# Mutational analysis of a minibinder against dTDP-4-dehydrorhamnose 3,5-epimerase

The starting design is a 64-residue minibinder that lays a three-stranded sheet against dTDP-4-dehydrorhamnose 3,5-epimerase, pairing its third strand with a strand of the target. All structures and binding effects described here are computational predictions, not experimental observations.

Target sequence: MAQVLSMNEYDEMDRPRIQTLPGFYGDSLIEGVLIKSLDVFSDERGYLMEIMRFNDEPMNAGEIKQAIASYSHPGMVKGWHLHSVQEDHLVCVTGMIKLVLYDYREDSPTYGVLNEIFMGERNPRAVFIPPGIFHGTKNIGSGISLVIGMPSVYYDPDNVDERRLSPTDNDIIPYDWECRLE

Starting design: MRYDRDDVDFQVFETDDRLIIVLFMPDGRIFVGVRPRREDDDRLDDRERRRQVFNEFFDRFFDR

Modelled complex:
Amino acid sequence: MAQVLSMNEYDEMDRPRIQTLPGFYGDSLIEGVLIKSLDVFSDERGYLMEIMRFNDEPMNAGEIKQAIASYSHPGMVKGWHLHSVQEDHLVCVTGMIKLVLYDYREDSPTYGVLNEIFMGERNPRAVFIPPGIFHGTKNIGSGISLVIGMPSVYYDPDNVDERRLSPTDNDIIPYDWECRLE
Amino acid sequence: MRYDRDDVDFQVFETDDRLIIVLFMPDGRIFVGVRPRREDDDRLDDRERRRQVFNEFFDRFFDR
């Protein structure tokens, strides 16, 4: 079990062999969005994933000490949400979701760009969302989805940093959550 | 070992068939652990179950 197992075997085992699809759909990745594929460490009891390191964080997120669970039934859409200060770090830990982002930052080089990111148990990843980006999720699986959100600021019910748009009736975001693309 | 058990904060979440733990390490790393629910989870109250889930994941993955 020498160091060979740690480094050489890691290089041979961890090298992606089949990377035929992009990590997101859209004209370009929205500026400042990060998509991190998660390494899964499994045993017969369950599994563990490292979802965040402070030195991987490009945003001024501060120290995060809170996780918020968001449960959703199959087919349900949650969104659109926008934060002016809050950064979000999302992981889908059970089920499968489609995360959709729309860059509403007028000074952004990706202003008006839309991204679709598929994630969950079958594609474990963490997504970092800067402020000024509308985001929403749809449960695309057949069971309950559970998304863990780790916002960069603690929730203050007396000062909510969240704007909302209807996912079905808004004049800003040209996106149809009911569309099934082939 | 890299981490002292007393320096790790955590939150536990549950679905009908899973237990999920979020671990906040003192150096800023964050981990998520997932395992199936078991019948013996129901024998413990919420505080005891959360502590046991933490100890299971900490002992398995971080205690050397």
């Amino acid at each position: 079990m020498a160091q060979v197992l740690s480094m050489n075997e890691y290089d041979e085992m961890d090298r992606p062999r089949i990377q035929t699809l992009p990590g997101f759909y859209g004209d370009s990745l929205i500026e400042g969005v990060l998509i991190k594929s998660l390494d899964v460490f499994s045993d017969e009891r369950g599994y563990l994933m490292e979802i965040m390191r402070f030195n991987d964080e490009p945003m001024n997120a501060g120290e995060i000490k809170q996780a918020i669970a968001s449960y959703s039934h199959p087919g349900m859409v949650k969104g659109w949400h926008l934060h002016s200060v809050q950064e979000d770090h999302l992981v889908c830990v059970t089920g499968m979701i489609k995360l959709v982002l729309y860059d509403y930052r007028e000074d952004s080089p990706t202003y008006g760009v839309l991204n679709e990111i598929f994630m969950g148990e079958r594609n474990p990843r963490a997504v970092f969302i800067p402020p000024g980006i509308f985001h929403g999720t749809k449960n695309i699986g057949s069971g309950i989805s559970l998304v863990i959100g780790m916002p960069s600021v603690y929730y203050d019910p007396d000062n909510v940093d969240e704007r909302r748009l209807s996912p079905t009736d808004n004049d800003i975001i040209p996106y149809d959550w009911e569309c099934r693309l082939e | 070992m890299r981490y002292d058990r007393d320096d790790v904060d955590f939150q536990v979440f549950e679905t009908d068939d899973r237990l999920i733990i979020v671990l906040f390490m003192p150096d800023g790393r964050i981990f998520v652990g997932v395992r199936p629910r078991r019948e013996d989870d129901d024998r413990l109250d919420d505080r005891e179950r959360r502590r046991q889930v933490f100890n299971e994941f900490f002992d398995r993955f971080f205690d050397r």

On strand 3, binder Ile30, Val32 and Val34 form backbone hydrogen bonds along target residues Tyr47 to Met52. Binder Phe13, Ile20, Val22 and Phe24 cover a largely nonpolar surface that includes target Ala67, Val93, Leu146 and Ile148, while binder Phe31, Phe61 and Phe62 gather around target Leu48. Salt bridges supplement this packing. Each design is compared with the template, the best design up to that point, and all mutations are in the binder.

## 1. Q11D and F31Y

Gln11 on strand 1 lies against target Gln66 and Ala67, hydrogen bonding to the latter's backbone. Phe31 rests on target Leu48, Met49 and Glu50. Predicted affinity is essentially unchanged, and the template is kept. Asp11 makes no lasting contact, while Tyr31 retains target Leu48 and Glu50. The glutamine's interactions appear dispensable, and tyrosine probably does much the same job as phenylalanine.

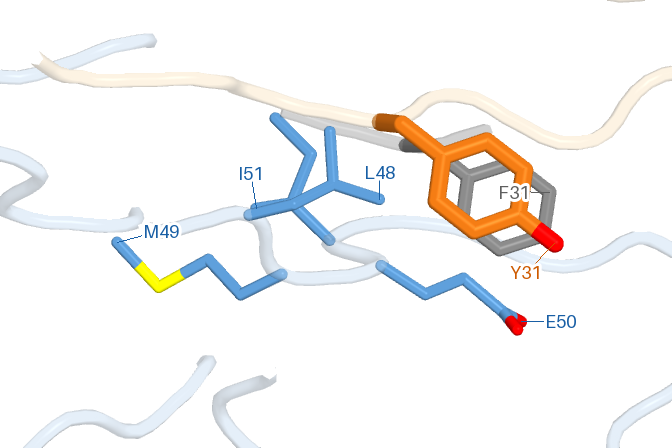
F31Y with target Leu48, Met49, Glu50 and Ile51, showing the old side chain in gray, the new one in orange and target residues in blue. Here and below, any dashes link polar atoms that lie close in one sampled model; the text follows the consensus of the predictions, so the two can differ.

## 2. R29Y and V32A

On strand 3, Arg29 forms a salt bridge with target Glu50 but also lies against the like-charged Arg53. Val32 contacts target Met49 and Ile51. The pair is predicted to be tolerated, without gain, and is not adopted. Tyr29 touches target Glu50 and hydrogen bonds to Arg53, so relief of repulsion may offset the lost salt bridge. Ala32 preserves the backbone bond to target Met49.

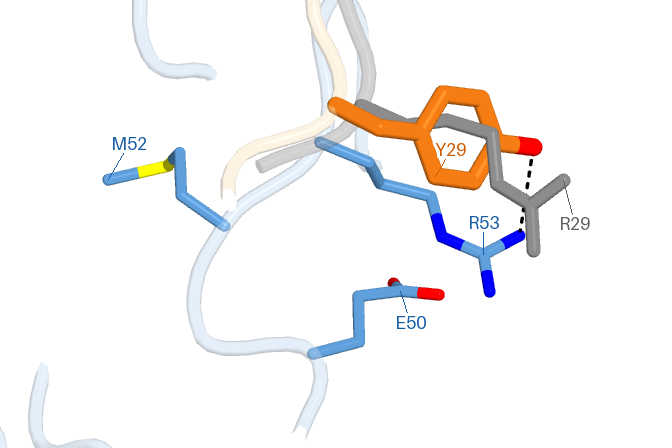
R29Y with target Glu50, Met52 and Arg53.

## 3. I20L and F61L

Ile20 on strand 2 sits against target Val93 and Leu146, and Phe61 on helix 2 against target Leu48. This design comes out behind in the prediction. Leu20 trades its partners for target Ile148, whereas Leu61 still reaches target Leu48. Either altered branching at 20 or loss of the broad ring at 61 could loosen the fit.

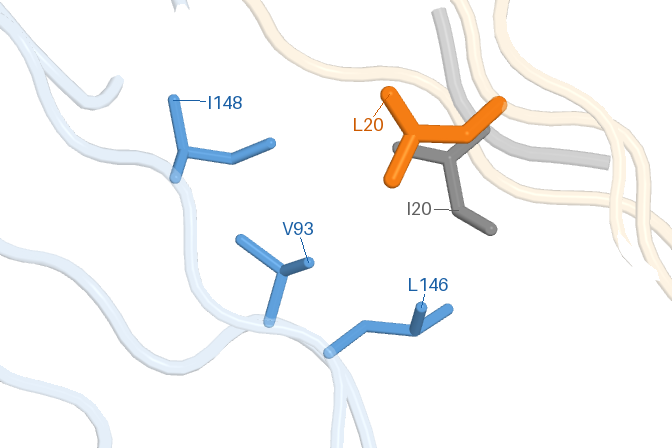
I20L with target Val93, Leu146 and Ile148.

## 4. R18P and R35Y

Arg18 on strand 2 touches target Thr94 and pairs with Glu121; Arg35 on strand 3 only grazes target Arg45 and Gly46. The result is a poorer predicted binder. Tyr35 settles onto those same neighbors, but Pro18 gives up the salt bridge. Proline also lacks a backbone NH and suits strands poorly, making it the likelier cause, although the mutations are not separated.

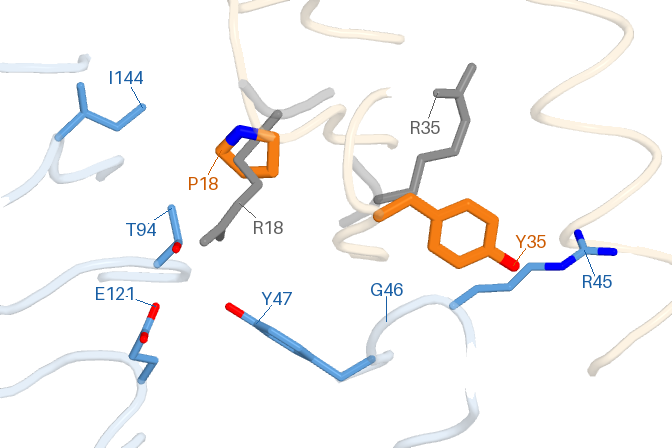
R35Y and R18P with target Arg45, Gly46, Tyr47, Thr94, Glu121 and Ile144.

## 5. D40E and F61Y

Asp40 on helix 1 has no persistent partner on the target, while Phe61 contacts target Leu48. The design is about level with the template in the prediction and does not replace it. Glu40 remains unengaged. Tyr61 keeps the packing and adds a hydrogen bond to the backbone of target Phe41, which may merely repay the cost of taking a hydroxyl out of water.

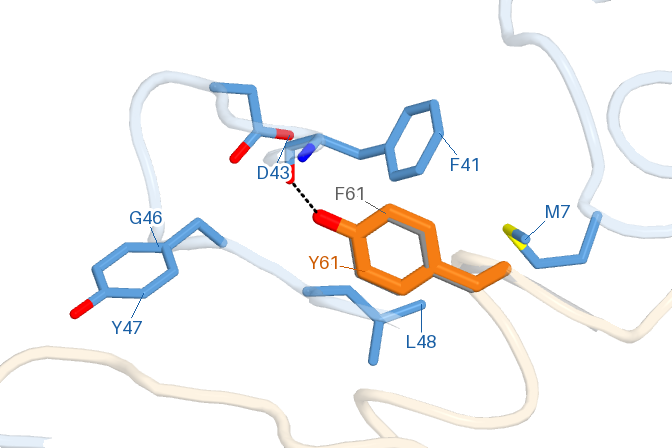
F61Y, with the old binder overlaid on the new pose, beside target Met7, Phe41, Asp43 and Leu48.

## 6. F31Y and P36S

Phe31 covers target Leu48, Met49 and Glu50, and Pro36, further along strand 3, brushes target Arg45. Little change in affinity is expected, so the template stands. Tyr31 now reaches target Met7 and hydrogen bonds to Asp11, while Ser36 stays marginal. As in design 1, the site seems to accept a hydroxyl on the ring without rewarding it.

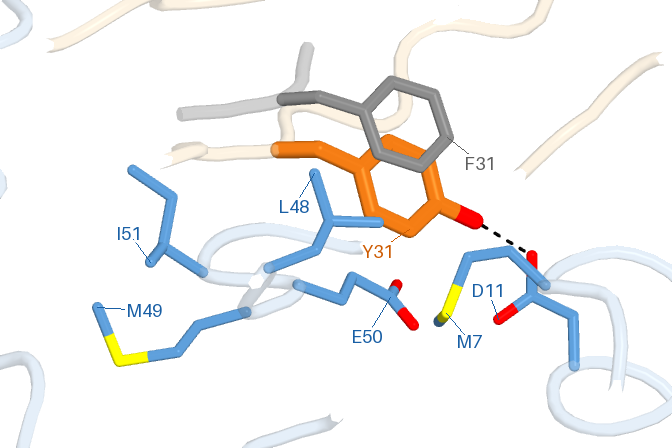
F31Y with target Met7, Asp11 and Leu48 through Ile51.

## 7. F31E and V32I

Both positions lie in the middle of the paired strand, with Phe31 over target Leu48 to Glu50 and Val32 against target Met49 and Ile51. The combination is predicted to be severely damaging. The binder can no longer be placed reliably, so new contacts cannot be assigned. Replacing an aromatic ring with a negative charge beside target Leu48 and Glu50 is a plausible cause, though the bulkier Ile32 may contribute.

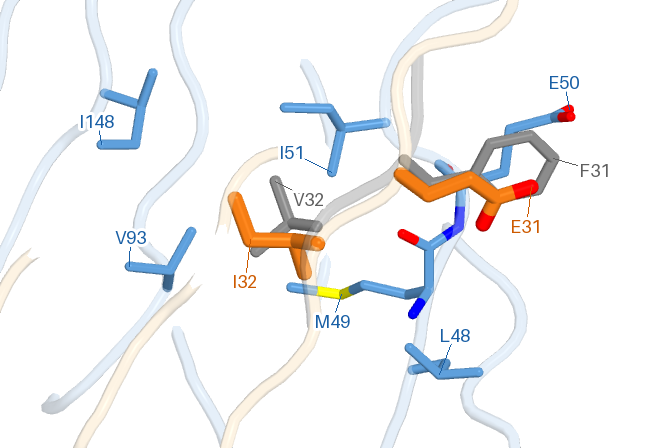
V32I and F31E with target Leu48 through Ile51, Val93 and Ile148.

## 8. D27A and P36A

Asp27, in the loop before strand 3, makes only glancing contact with target Phe54, as Pro36 does with target Arg45. Predicted affinity is higher, and this design becomes the template. Both alanines remain peripheral. Elsewhere, binder Thr15 meets target Ile144, and binder Asp9 loses its salt bridge to target Lys65. The contacts do not explain the gain; removing a charge near a nonpolar residue or a proline from a strand might help.

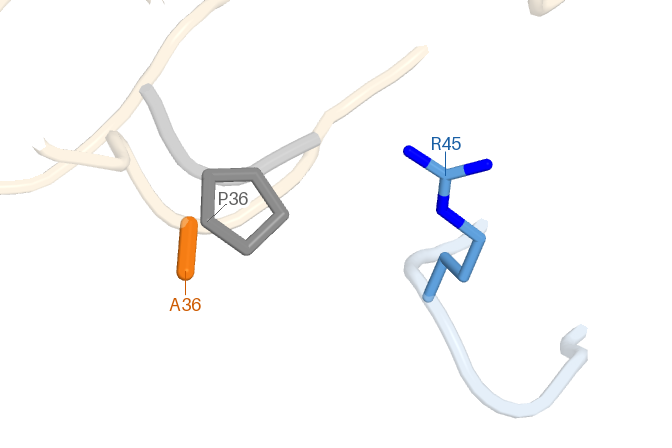
P36A with target Arg45.

## 9. R2K and F61W

Arg2, near the N terminus, has no stable target contact. In the new template, Phe61 touches target Phe41 as well as Leu48. These mutations are expected to enhance affinity, and both are carried forward. Trp61 keeps those partners and adds packing and a backbone hydrogen bond with target Met7, whereas Lys2 just skims target Asn8. The larger indole probably fills this nonpolar site better, although its effect is not isolated.

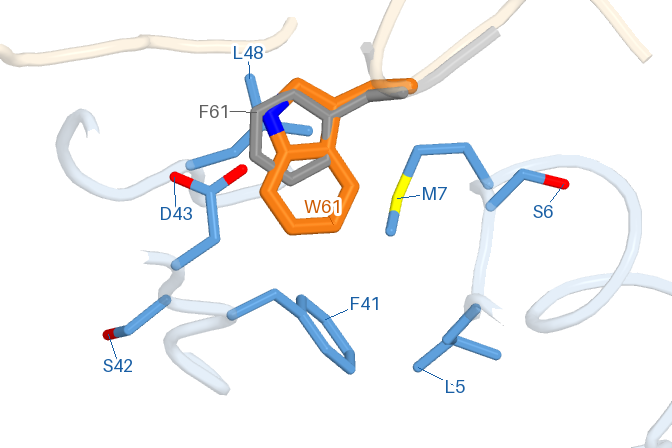
F61W, with the old binder overlaid on the new pose, beside target Leu5, Met7, Phe41, Asp43 and Leu48.

## 10. V32L and R64T

The side chain of Val32 now lies against target Ile51 and Val93, and the C-terminal Arg64 against target Asn8. The prediction shows no clear difference, leaving the template in place. Leu32 extends to target Ile148, while Thr64 largely withdraws from target Asn8. A small gain and a small loss may cancel, or neither may matter much.

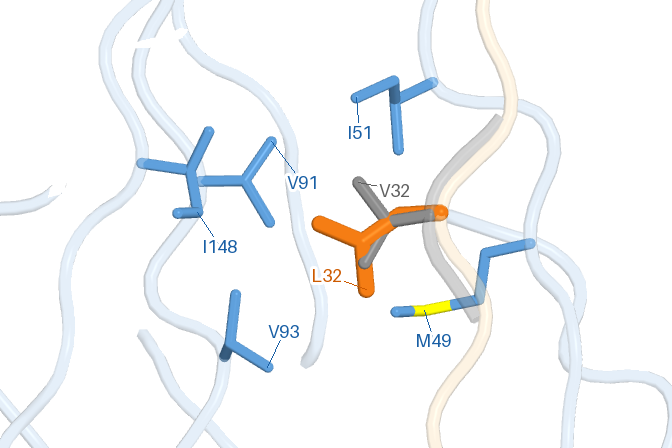
V32L with target Met49, Ile51, Val91, Val93 and Ile148.

## 11. V32A and R60W

Val32 contacts target Ile51 and Val93. Arg60 on helix 2 forms a salt bridge with target Asp43 while lying against the positive Arg45. Predicted affinity holds about steady, and neither mutation is retained. Trp60 spreads over target Asp43, Arg45 and Gly46, perhaps compensating for the lost ion pair. Ala32 loses target Val93 but keeps its backbone bond, suggesting that strand pairing matters more here than side-chain size.

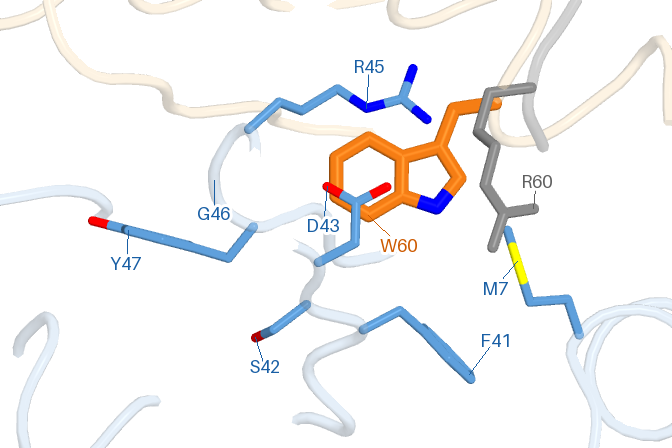
R60W with target Phe41, Asp43, Arg45, Gly46 and Tyr47.

## 12. M1D and I20L

The backbone of Met1 hydrogen bonds to target Asn8, and Ile20 touches target Val93 and Leu146. The pair is predicted to be neutral, so the template is unchanged. Asp1 keeps only a faint contact, and Leu20 holds target Leu146 but not Val93. Tolerance of leucine here points toward F61L as the liability in design 3, though the templates differ.

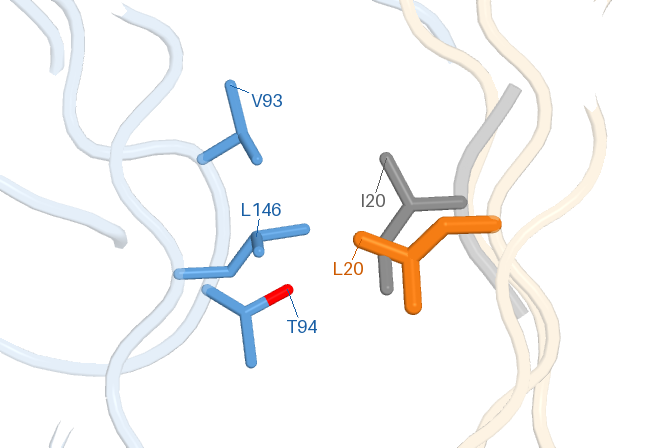
I20L with target Val93, Thr94 and Leu146.

## 13. F13R and F31G

Phe13 on strand 1 covers target Ala67, Ala69 and Ile148, while Phe31 meets target Met7 and Leu48 to Glu50. This design falls far behind in the prediction. The binder shifts, neither new residue makes appreciable contact, and binder Glu14 loses its backbone hydrogen bond to target Tyr71. Removing aromatic packing from two patches probably explains the drop, and glycine may also weaken the strand, but each mutation's share is unknown.

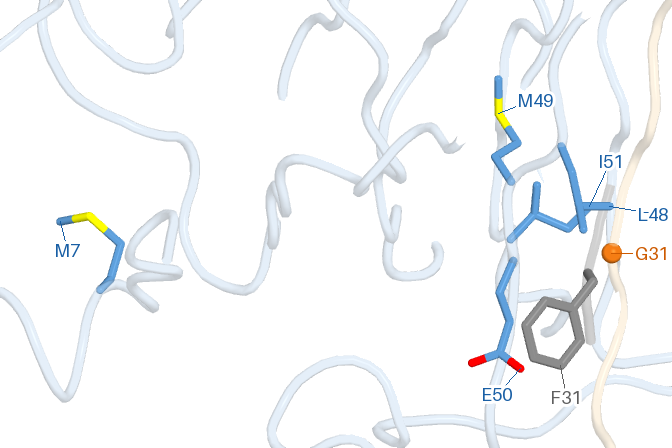
F31G with target Met7 and Leu48 through Ile51.

## 14. L23I and R35K

Leu23 on strand 2 is just within reach of target Leu48, and Arg35 skirts target Arg45 and Gly46. The design is an equivalent predicted binder and is not taken forward. Ile23 has no consistent target contact, and Lys35 remains at the fringe. Both mutations preserve side-chain character at lightly engaged positions, which probably accounts for the lack of effect.

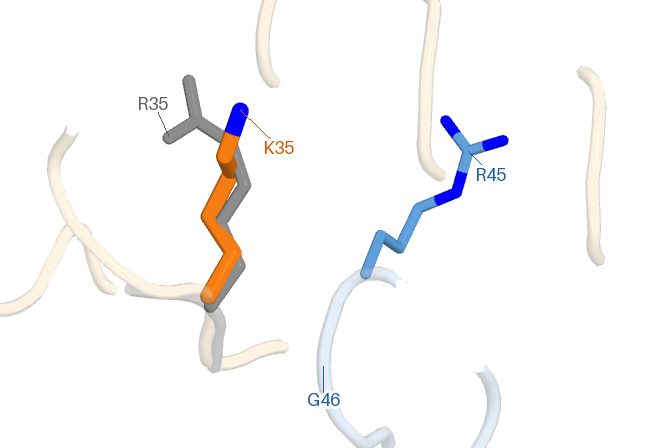
R35K with target Arg45 and Gly46.

## 15. I21V and L23M

Ile21 on strand 2 makes no sustained contact with the target, and Leu23 only grazes target Leu48. Together the mutations are predicted to be advantageous, and they enter the template. Val21 and Met23 engage the target no more than their predecessors, although binder Arg18 gains a hydrogen bond to target Thr94. Direct contacts offer little explanation; repacking within the binder may help its sheet sit better.

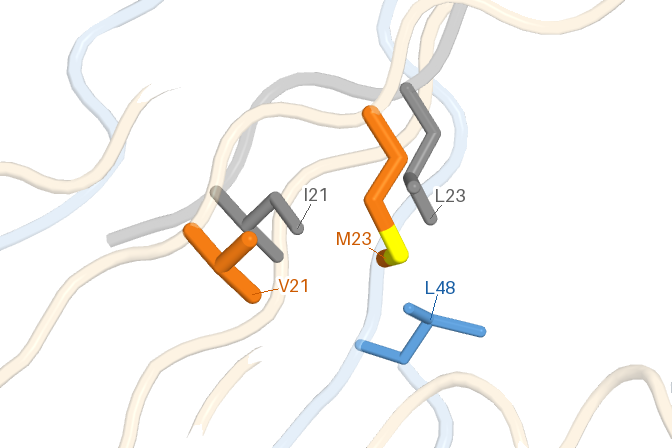
L23M and I21V with target Leu48.

## 16. M23Q and R60M

Met23 lightly touches target Leu48, and Arg60 pairs with target Asp43 alongside Arg45. Predicted affinity is much lower, and the template is retained. Gln23 stays marginal, while Met60 lies against target Asp43 and Arg45 without a salt bridge. Design 11 tolerates losing that bridge, so its loss alone is an unlikely explanation. A polar glutamine may disturb the binder's internal packing, or methionine may compensate less well than tryptophan at 60.

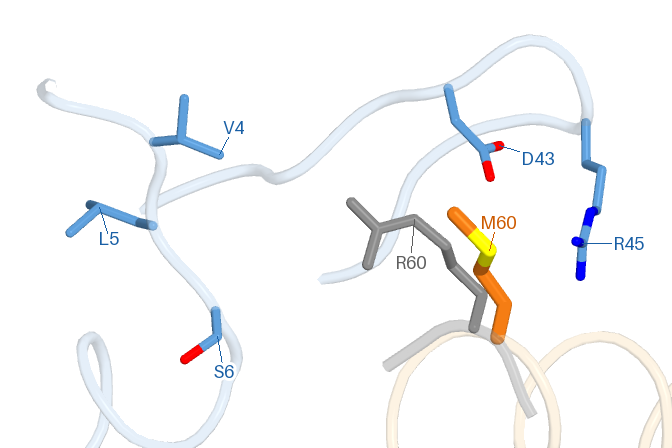
R60M with target Val4, Leu5, Ser6, Asp43 and Arg45.

## Final design and target preferences

The best design is design 15, which carries R2K, I21V, L23M, D27A, P36A and F61W. It comes out far ahead of the starting design in the prediction, and its interface is modelled with confidence.

Final sequence: MKYDRDDVDFQVFETDDRLIVVMFMPAGRIFVGVRARREDDDRLDDRERRRQVFNEFFDRWFDR

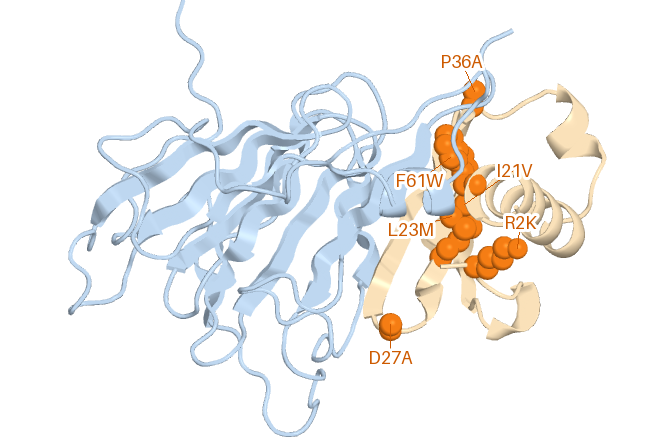
The final complex, with the target in pale blue, the binder in pale orange and side chains that differ from the start as orange spheres.

The predictions favor a binder that pairs its backbone at positions 30, 32 and 34 with target Tyr47 to Met52 and flanks this strand with nonpolar packing. Around target Met7 and Leu48, they favor aromatic rings: phenylalanine or tyrosine at binder position 31, and probably tryptophan at 61, next to Phe62. Binder Phe13 and aliphatic residues at 20 and 22 cover the patch around target Ala69, Leu146 and Ile148, while position 32 accepts alanine, valine or leucine. Binder Arg18 and Arg60 complement target Glu121 and Asp43, respectively, although tryptophan is tolerated at 60.

Predicted gains also accompany nonpolar pairs with little direct contact, Ala27 with Ala36 and Val21 with Met23, whereas added tyrosine hydrogen bonds bring no evident benefit. With the caveat that mutations are tested in pairs, the predictions argue against charge or glycine in place of the rings at binder positions 13 and 31, proline at 18, leucine at 61, and glutamine at 23 combined with methionine at 60.